# A helical minibinder against a type I restriction enzyme domain

The binder covered a stretch of the N-terminal domain of a type I restriction enzyme R protein from Cytophagales. That surface ran from a pair of strands, across a hydrophobic helical patch, to neighbouring loops.

Target sequence: MQHLELPEFDHQIKKQDDKLWIFDILRKKYIFLTPEEFVRQNLIHYLIQYHHYPKALIKVETGLKYDKRQKRSDIVVYDRAGQIFLIIECKAMHIKIGQDTLEQVSAYNHVLKAQYIMVTNGQHYLVYATDHESKKYQLLDQIPTFPTVIH

Starting binder, 90 residues: MTPIKWILVFVKAIIKELYSEDLSEKELKKEIKKVLKLGVKMVKDVVKNEDMEIDEEDFLELIEFVSKYDKKFAKLLKKLFKEFKKKKKK

Co-folded model of the target and the binder:
């Protein structure tokens, strides 16, 4: 597993209806704040500012068709051709990531066909490059570079 | 960030917002206790997890921060800190 060196980012947090909300810069609205969501929002800032992912191609998707039983929010990065470049599942900072990650990742990717799949808890991450022809997943040692489009 | 540092940053961000809200002293204390209770629960999970990397200085910083607000939760964190130190041998 690789270490994720996230710096601190500023967030807009508010209390409303006896709940706490955090501002989502992608959807431009306040969403329910949990430890997992805090990790997700920090990772979004990190991808934009430190990895220079185009903000317009980063989405938060809830309830992907693949797994209707779990209301899970994922970060989905599209390439400029409209295909899925990277899917990221965030865990809360106190939850370990490990071997069950590969099983979960494989289940997604048969339908979504993302080029890269990532799981993180904010301290550690696992990133896999996918090869759908060989049905092999290769563990990477870094977050993938967003491709330069030359057309 | 380590898991303990993440928890500290998370708790700090919430408490900062609670102080900016128009809450009575009683309501503010209640909300702070809820956040600290959640933080202590998360630290307990981190300490039980052998694969989590814990920075001792981050842990001490969290204890110091919590002690400003609640002695009971600070004592619980100190107990978890001792448990972590026992497991860190070798």
């Amino acid at each position: 597993m690789q270490h994720l060196e996230l710096p601190e980012f500023d967030h807009q947090i508010k209390k409303q209806d006896d709940k706490l909300w955090i501002f989502d810069i992608l959807r431009k609205k306040y969403i329910f704040l949990t430890p997992e969501e805090f990790v997700r929002q920090n990772l979004i800032h990190y991808l934009i500012q430190y990895h220079h992912y185009p903000k317009a191609l980063i989405k938060v998707e809830t309830g992907l068709k693949y797994d209707k039983r779990q209301k899970r929010s994922d970060i989905v990065v599209y390439d400029r051709a409209g295909q899925i470049f990277l899917i990221i599942e965030c865990k809360a900072m106190h939850i370990k990531i490990g071997q069950d990650t590969l099983e979960q990742v494989s289940a997604y990717n048969h339908v979504l066909k993302a080029q890269y799949i990532m799981v993180t808890n904010g301290q550690h991450y696992l990133v896999y490059a996918t090869d759908h022809e060989s049905k092999k997943y290769q563990l990477l040692d870094q977050i993938p570079t967003f491709p330069t489009v030359i057309h | 960030m380590t898991p303990i540092k993440w928890i500290l940053v998370f708790v700090k961000a919430i408490i900062k917002e609670l102080y900016s809200e128009d809450l009575s002293e009683k309501e503010l204390k209640k909300e702070i206790k809820k956040v600290l209770k959640l933080g202590v629960k998360m630290v307990k999970d981190v300490v039980k997890n052998e694969d989590m990397e814990i920075d001792e200085e981050d842990f001490l910083e969290l204890i110091e921060f919590v002690s400003k607000y609640d002695k009971k939760f600070a004592k619980l964190l100190k107990k978890l800190f001792k448990e972590f130190k026992k497991k860190k041998k070798k």

All structures and binding effects here came from computation, not experiment. Each variant was built on the best design so far, the template. Swapped residues are the binder's, and their contact partners are the target's.

## The hydrophobic patch and adjoining loops

The first variant changed proline 3 to alanine, tryptophan 6 to methionine, isoleucine 14 to valine and methionine 52 to phenylalanine. The proline had touched Gln123, the tryptophan a pocket including Phe38 and Met93, the isoleucine Leu20 and Leu33, and the methionine His94, Ile95 and Lys96. The set merited a look, since it improved predicted binding, and it became the template. Binder Met6 made fewer contacts, while Phe52 kept its predecessor's partners, perhaps fitting them better. No single swap could be credited.

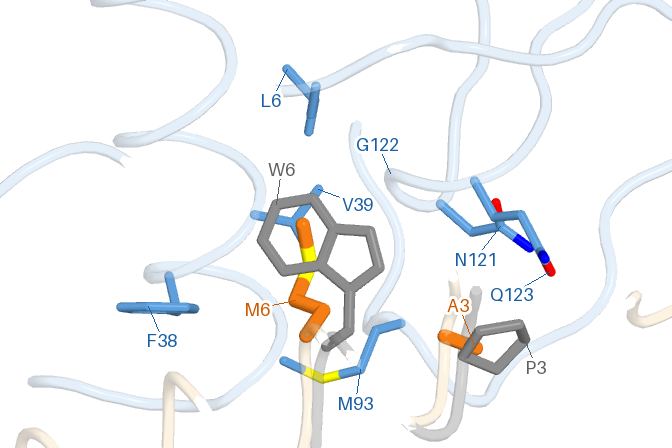
Tryptophan 6 to methionine and proline 3 to alanine near target Phe38, Met93 and Gln123, with old side chains gray, new ones orange and the target blue. The close-ups each come from a single predicted structure, whose polar contacts are dashed; the description keeps to bonds found in a majority of the models.

Next came phenylalanine 10 to methionine, leucine 18 to isoleucine, methionine 42 to leucine and phenylalanine 52 to tyrosine. Positions 10 and 42 had shared Pro35 and Met93, position 18 had grazed Leu20, and position 52 had lain along the His94 loop. The verdict was probable impairment. The tyrosine made hydrogen bonds, but position 10 lost Leu33 and Thr34 and position 42 lost Met93, suggesting thinner hydrophobic packing.

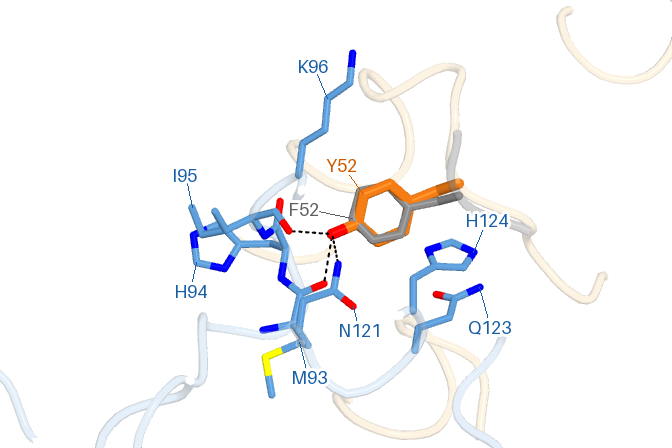
Phenylalanine 52 to tyrosine beside target His94, Ile95 and Asn121.

Glutamate 31 to arginine, at a residue resting on Lys15, was paired with phenylalanine 52 to leucine at the His94 loop. In short, binding was likely much worse. The arginine bridged to Asp18 but sat near the like-charged Lys15, and the leucine left the loop for Gln123. Either could have hurt.

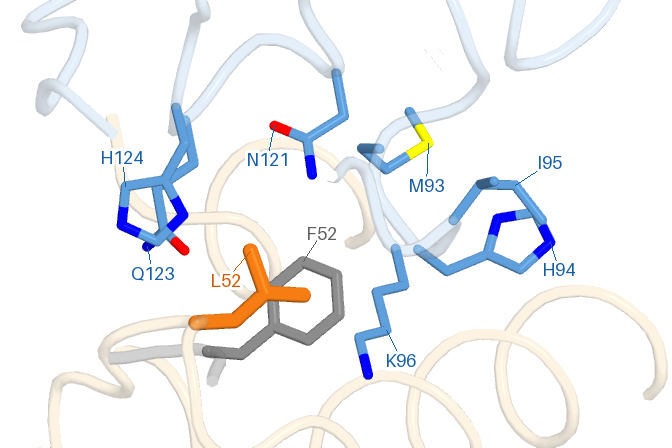
Phenylalanine 52 to leucine near target His94 and Gln123.

## The N-terminal loop and the strands

Another variant combined valine 9 to arginine with glutamate 17 to alanine. The valine had touched Glu8 and Phe38, the glutamate Ile13 and Lys14. This binder outperformed the template in the prediction and replaced it. The arginine kept both partners and hydrogen-bonded to the backbone of Leu6 and Pro7, while the alanine touched only Ile13. Binder Met1 also gained backbone bonds to His3 and Leu4, so anchoring this loop plausibly helped.

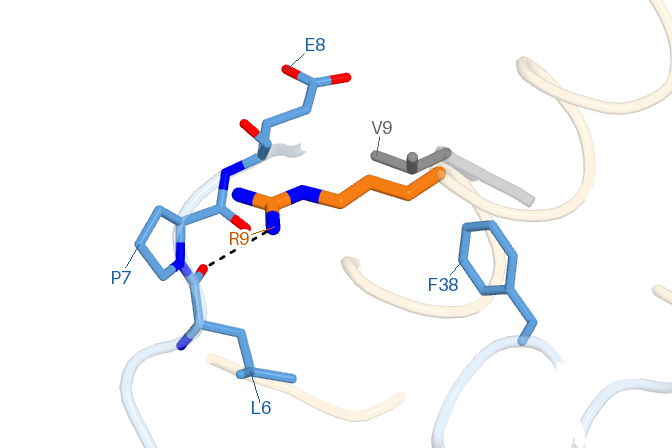
Valine 9 to arginine beside target Leu6, Pro7, Glu8 and Phe38.

Alanine 3 to leucine and glutamate 21 to tryptophan altered residues hydrogen-bonded to Gln123 and the Lys15 backbone, respectively. On this prediction, binding would be far weaker. Both larger side chains added packing, but both bonds vanished, as did those from binder Met1 to His3 and Leu4. Bulk apparently did not compensate.

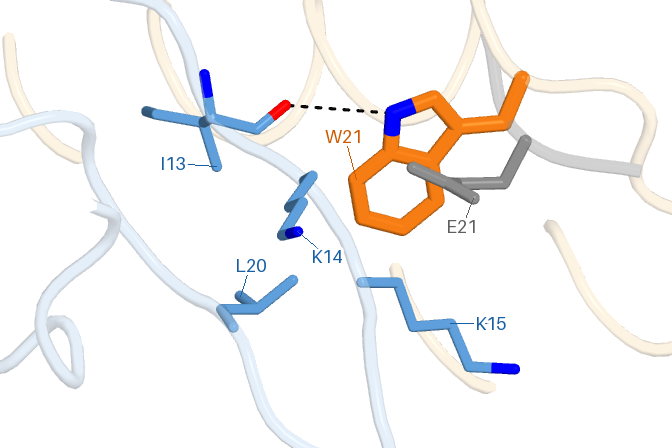
Glutamate 21 to tryptophan near target Lys14, Lys15 and Leu20.

Then came alanine 17 to phenylalanine, leucine 18 to tyrosine, aspartate 45 to glutamine and glutamate 53 to asparagine. The old residues had touched Ile13, Leu20 (faintly), His94 and Gln123, in that order. With these swaps, recognition was expected to deteriorate. The glutamine bonded to His94 and both rings reached Leu20, but binder Glu21 lost Lys15, perhaps crowded out.

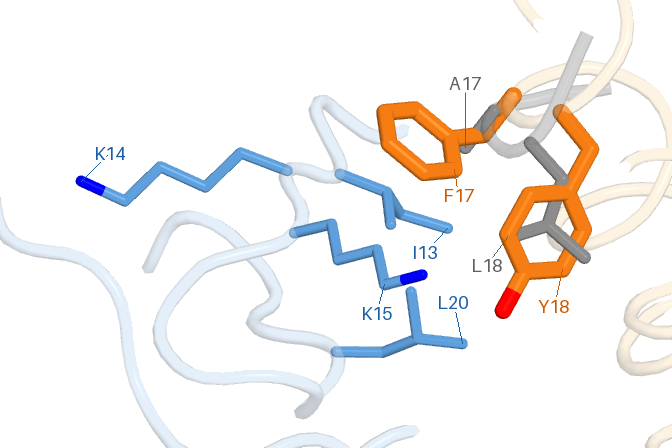
Alanine 17 to phenylalanine and leucine 18 to tyrosine near target Ile13, Lys15 and Leu20.

The following variant carried threonine 2 to valine, glutamate 21 to glutamine, leucine 23 to phenylalanine and aspartate 45 to glutamate. Position 2 had brushed Gln123, positions 21 and 23 had met Lys15, and position 45 His94. What stood out was poorer predicted binding. The glutamine lost the backbone bond and hardly reached the strand, hinting that the acid mattered beside this lysine.

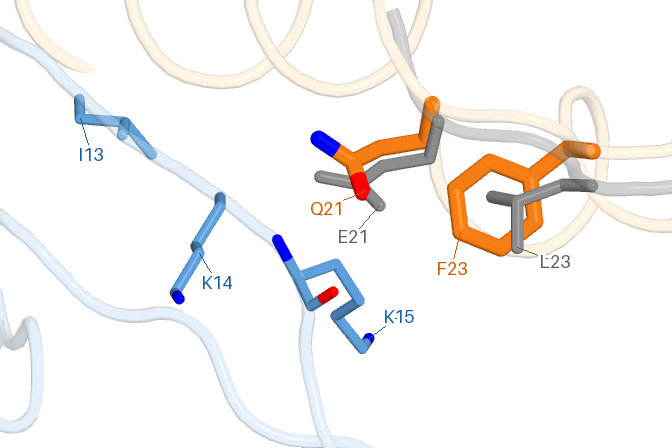
Glutamate 21 to glutamine and leucine 23 to phenylalanine near target Lys14 and Lys15.

## Around target Phe38 and Met93

Arginine 9 to tryptophan and phenylalanine 10 to isoleucine changed both residues' contacts with Phe38. They came with valine 46 to glutamine, against His94, and aspartate 51 to glutamate, at the fringe of Lys96. The result was probable severe impairment, with no reliable placement of the binder. Losing the arginine's bonds and the central ring was a plausible cause, but there were no contacts to confirm it.

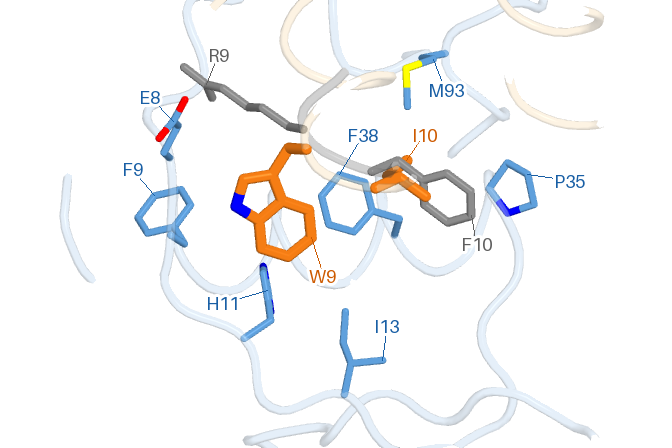
Arginine 9 to tryptophan and phenylalanine 10 to isoleucine, with target Glu8, Pro35 and Phe38.

Methionine 6 to tyrosine, isoleucine 7 to tyrosine, glutamate 31 to tyrosine and methionine 42 to glutamine came together. Positions 6, 7 and 42 had all touched Met93, and position 31 Lys15. Put briefly, much worse binding was likely. The tyrosines bonded to Asn42, His94 and Asp18, yet binder Arg9 lost Phe38 and the glutamine lost Met93. Polar groups may have suited this greasy patch poorly.

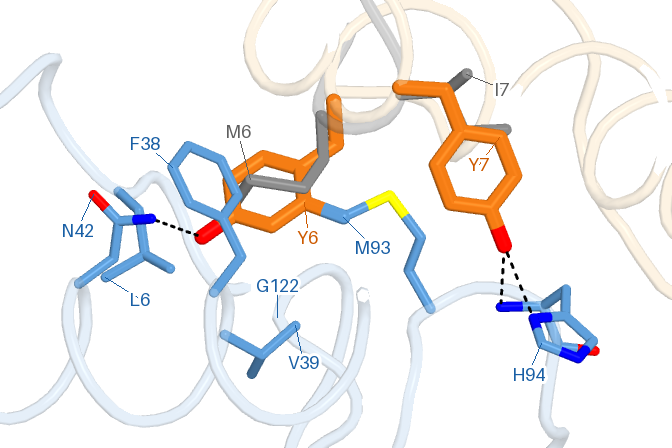
Methionine 6 to tyrosine and isoleucine 7 to tyrosine near target Phe38, Asn42, Met93 and His94.

Isoleucine 7 to leucine, on Met93, accompanied glutamate 31 to aspartate, between Lys15 and Asp18. This binder was predicted to perform like the template, which was retained. The aspartate formed a salt bridge with Lys15, possibly offsetting looser contact with Met93 and the backbone bonds lost by binder Met1.

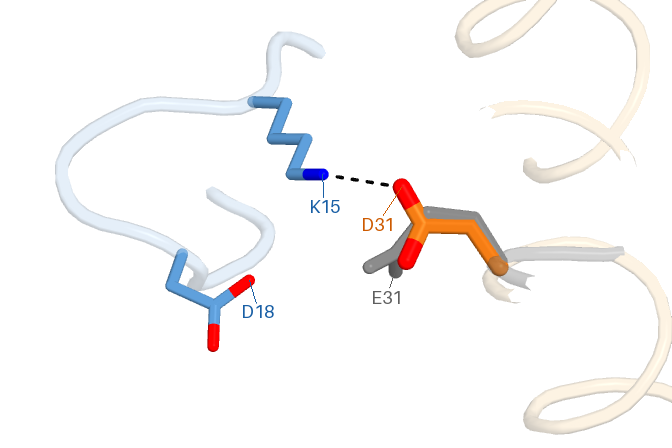
Glutamate 31 to aspartate beside target Lys15 and Asp18.

## The Lys15 strand and the His94 loop

Leucine 18 to tyrosine returned alongside glutamate 21 to arginine. The leucine had skimmed Lys15 and Leu20, and the glutamate had both bonded to and rested on Lys15. By this prediction, binding would weaken. The tyrosine packed more closely and the arginine kept the backbone bond, but positions 21 and 23 stopped packing on Lys15. A positive charge was probably unwelcome there.

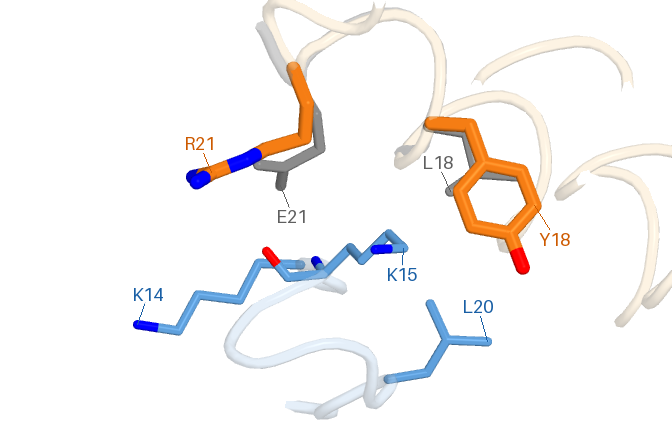
Glutamate 21 to arginine and leucine 18 to tyrosine near target Lys15 and Leu20.

Isoleucine 7 to alanine, alanine 17 to valine, leucine 38 to isoleucine and phenylalanine 52 to glutamine altered contacts with Met93, Ile13, Pro35 and the His94 loop, respectively. Were these swaps made, modelled recognition would deteriorate sharply. Positions 7 and 38 nearly lost their partners, the glutamine bonded to Gln123 instead, and binder Phe10 left Met93. The hydrophobic contact seemed to have loosened broadly.

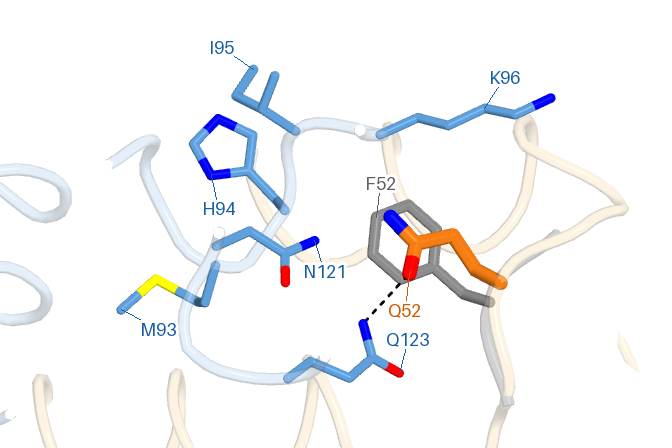
Phenylalanine 52 to glutamine near target His94, Ile95 and Gln123.

Valine 14 to isoleucine, on Leu20, was tried with aspartate 45 to alanine, on His94. The pair was notable for leaving predicted binding about level, and was not adopted. The isoleucine regained Leu33 and the alanine still touched His94, suggesting that both positions had some latitude.

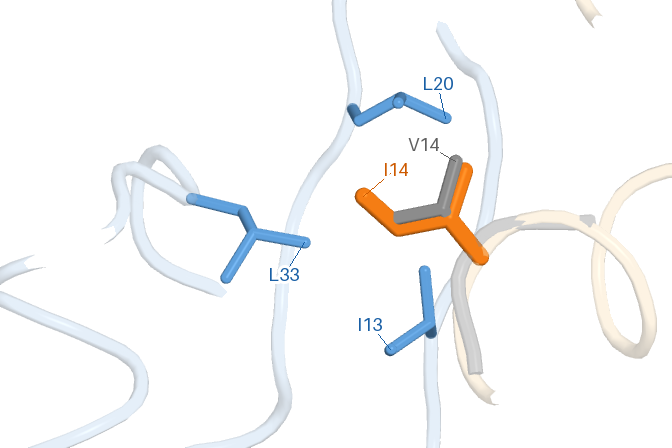
Valine 14 to isoleucine beside target Leu20 and Leu33.

Alanine 17 to methionine, on Ile13, joined phenylalanine 52 to tyrosine at the His94 loop. The call was probable heavy impairment. The tyrosine kept its packing and added backbone bonds, so its contacts did not explain the drop. The methionine spread onto Lys14 and Lys15 while binder Glu21 lost Lys15, echoing the earlier phenylalanine at position 17.

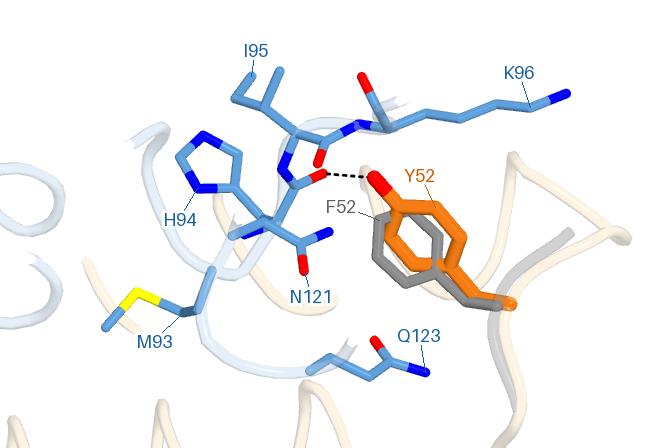
Phenylalanine 52 to tyrosine against target His94, Ile95 and Lys96.

Isoleucine 7 to phenylalanine, leucine 18 to phenylalanine, glutamate 21 to tyrosine and phenylalanine 52 to valine followed. Position 7 had touched Met93, positions 18 and 21 the Lys15 region, and position 52 the His94 loop. The upshot was likely far worse binding. The new rings all found partners, but the valine seemed too short for the loop, and binder Phe10 lost Thr34 and Met93.

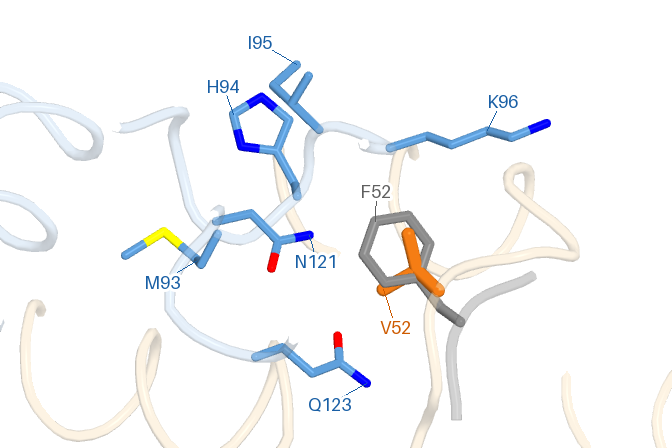
Phenylalanine 52 to valine near target Met93, His94 and Gln123.

Arginine 9 to glutamate and glutamate 21 to isoleucine changed residues bonded to the target backbone, at Leu6 and Pro7 and at Lys15. This binder fell far short of the template in the prediction. Packing persisted, but those bonds disappeared, and the new glutamate sat near Glu8, where repulsion probably added to the cost.

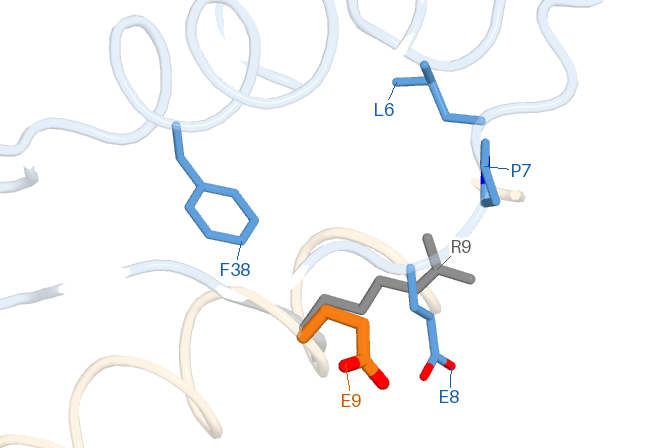
Arginine 9 to glutamate beside target Leu6, Pro7 and Glu8.

## The whole interface

The best design was the fourth variant, predicted to bind far better than the start, with a confidently modelled interface. It carried Ala3, Met6, Arg9, Val14, Ala17 and Phe52.

Final binder: MTAIKMILRFVKAVIKALYSEDLSEKELKKEIKKVLKLGVKMVKDVVKNEDFEIDEEDFLELIEFVSKYDKKFAKLLKKLFKEFKKKKKK

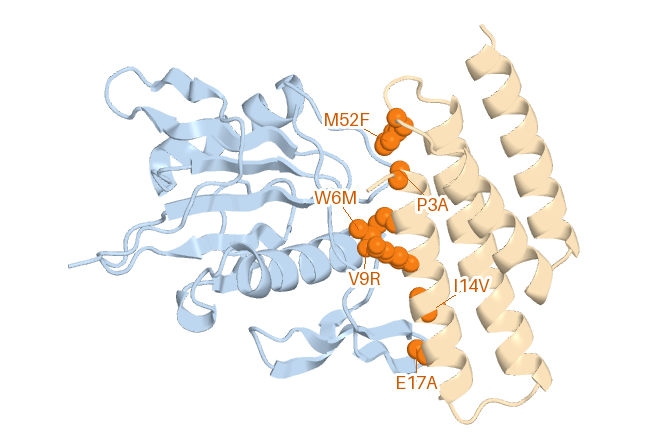
The final complex, with the target pale blue, the binder pale orange and side chains differing from the start as orange spheres.

Because swaps always came in groups, the preferences at individual positions remained inferences. The predictions favored a hydrophobic centre, with binder Met6, Ile7, Phe10 and Met42 covering target Pro35, Phe38 and Met93, and binder Phe52 along the target's His94 loop. At the edges, they favored binder Arg9 bonding to the target backbone beside Glu8, binder Glu21 at target Lys15, and an acid at position 31. Small residues suited binder positions 3 and 17, while 14 and 45 allowed some variation.

The predictions went against tyrosines at binder positions 6 and 7, bulk at 17 and 18, charge reversals at 9, 21 or 31, and every replacement tried for Phe52. Extra contacts did not help when existing packing or backbone bonds were given up.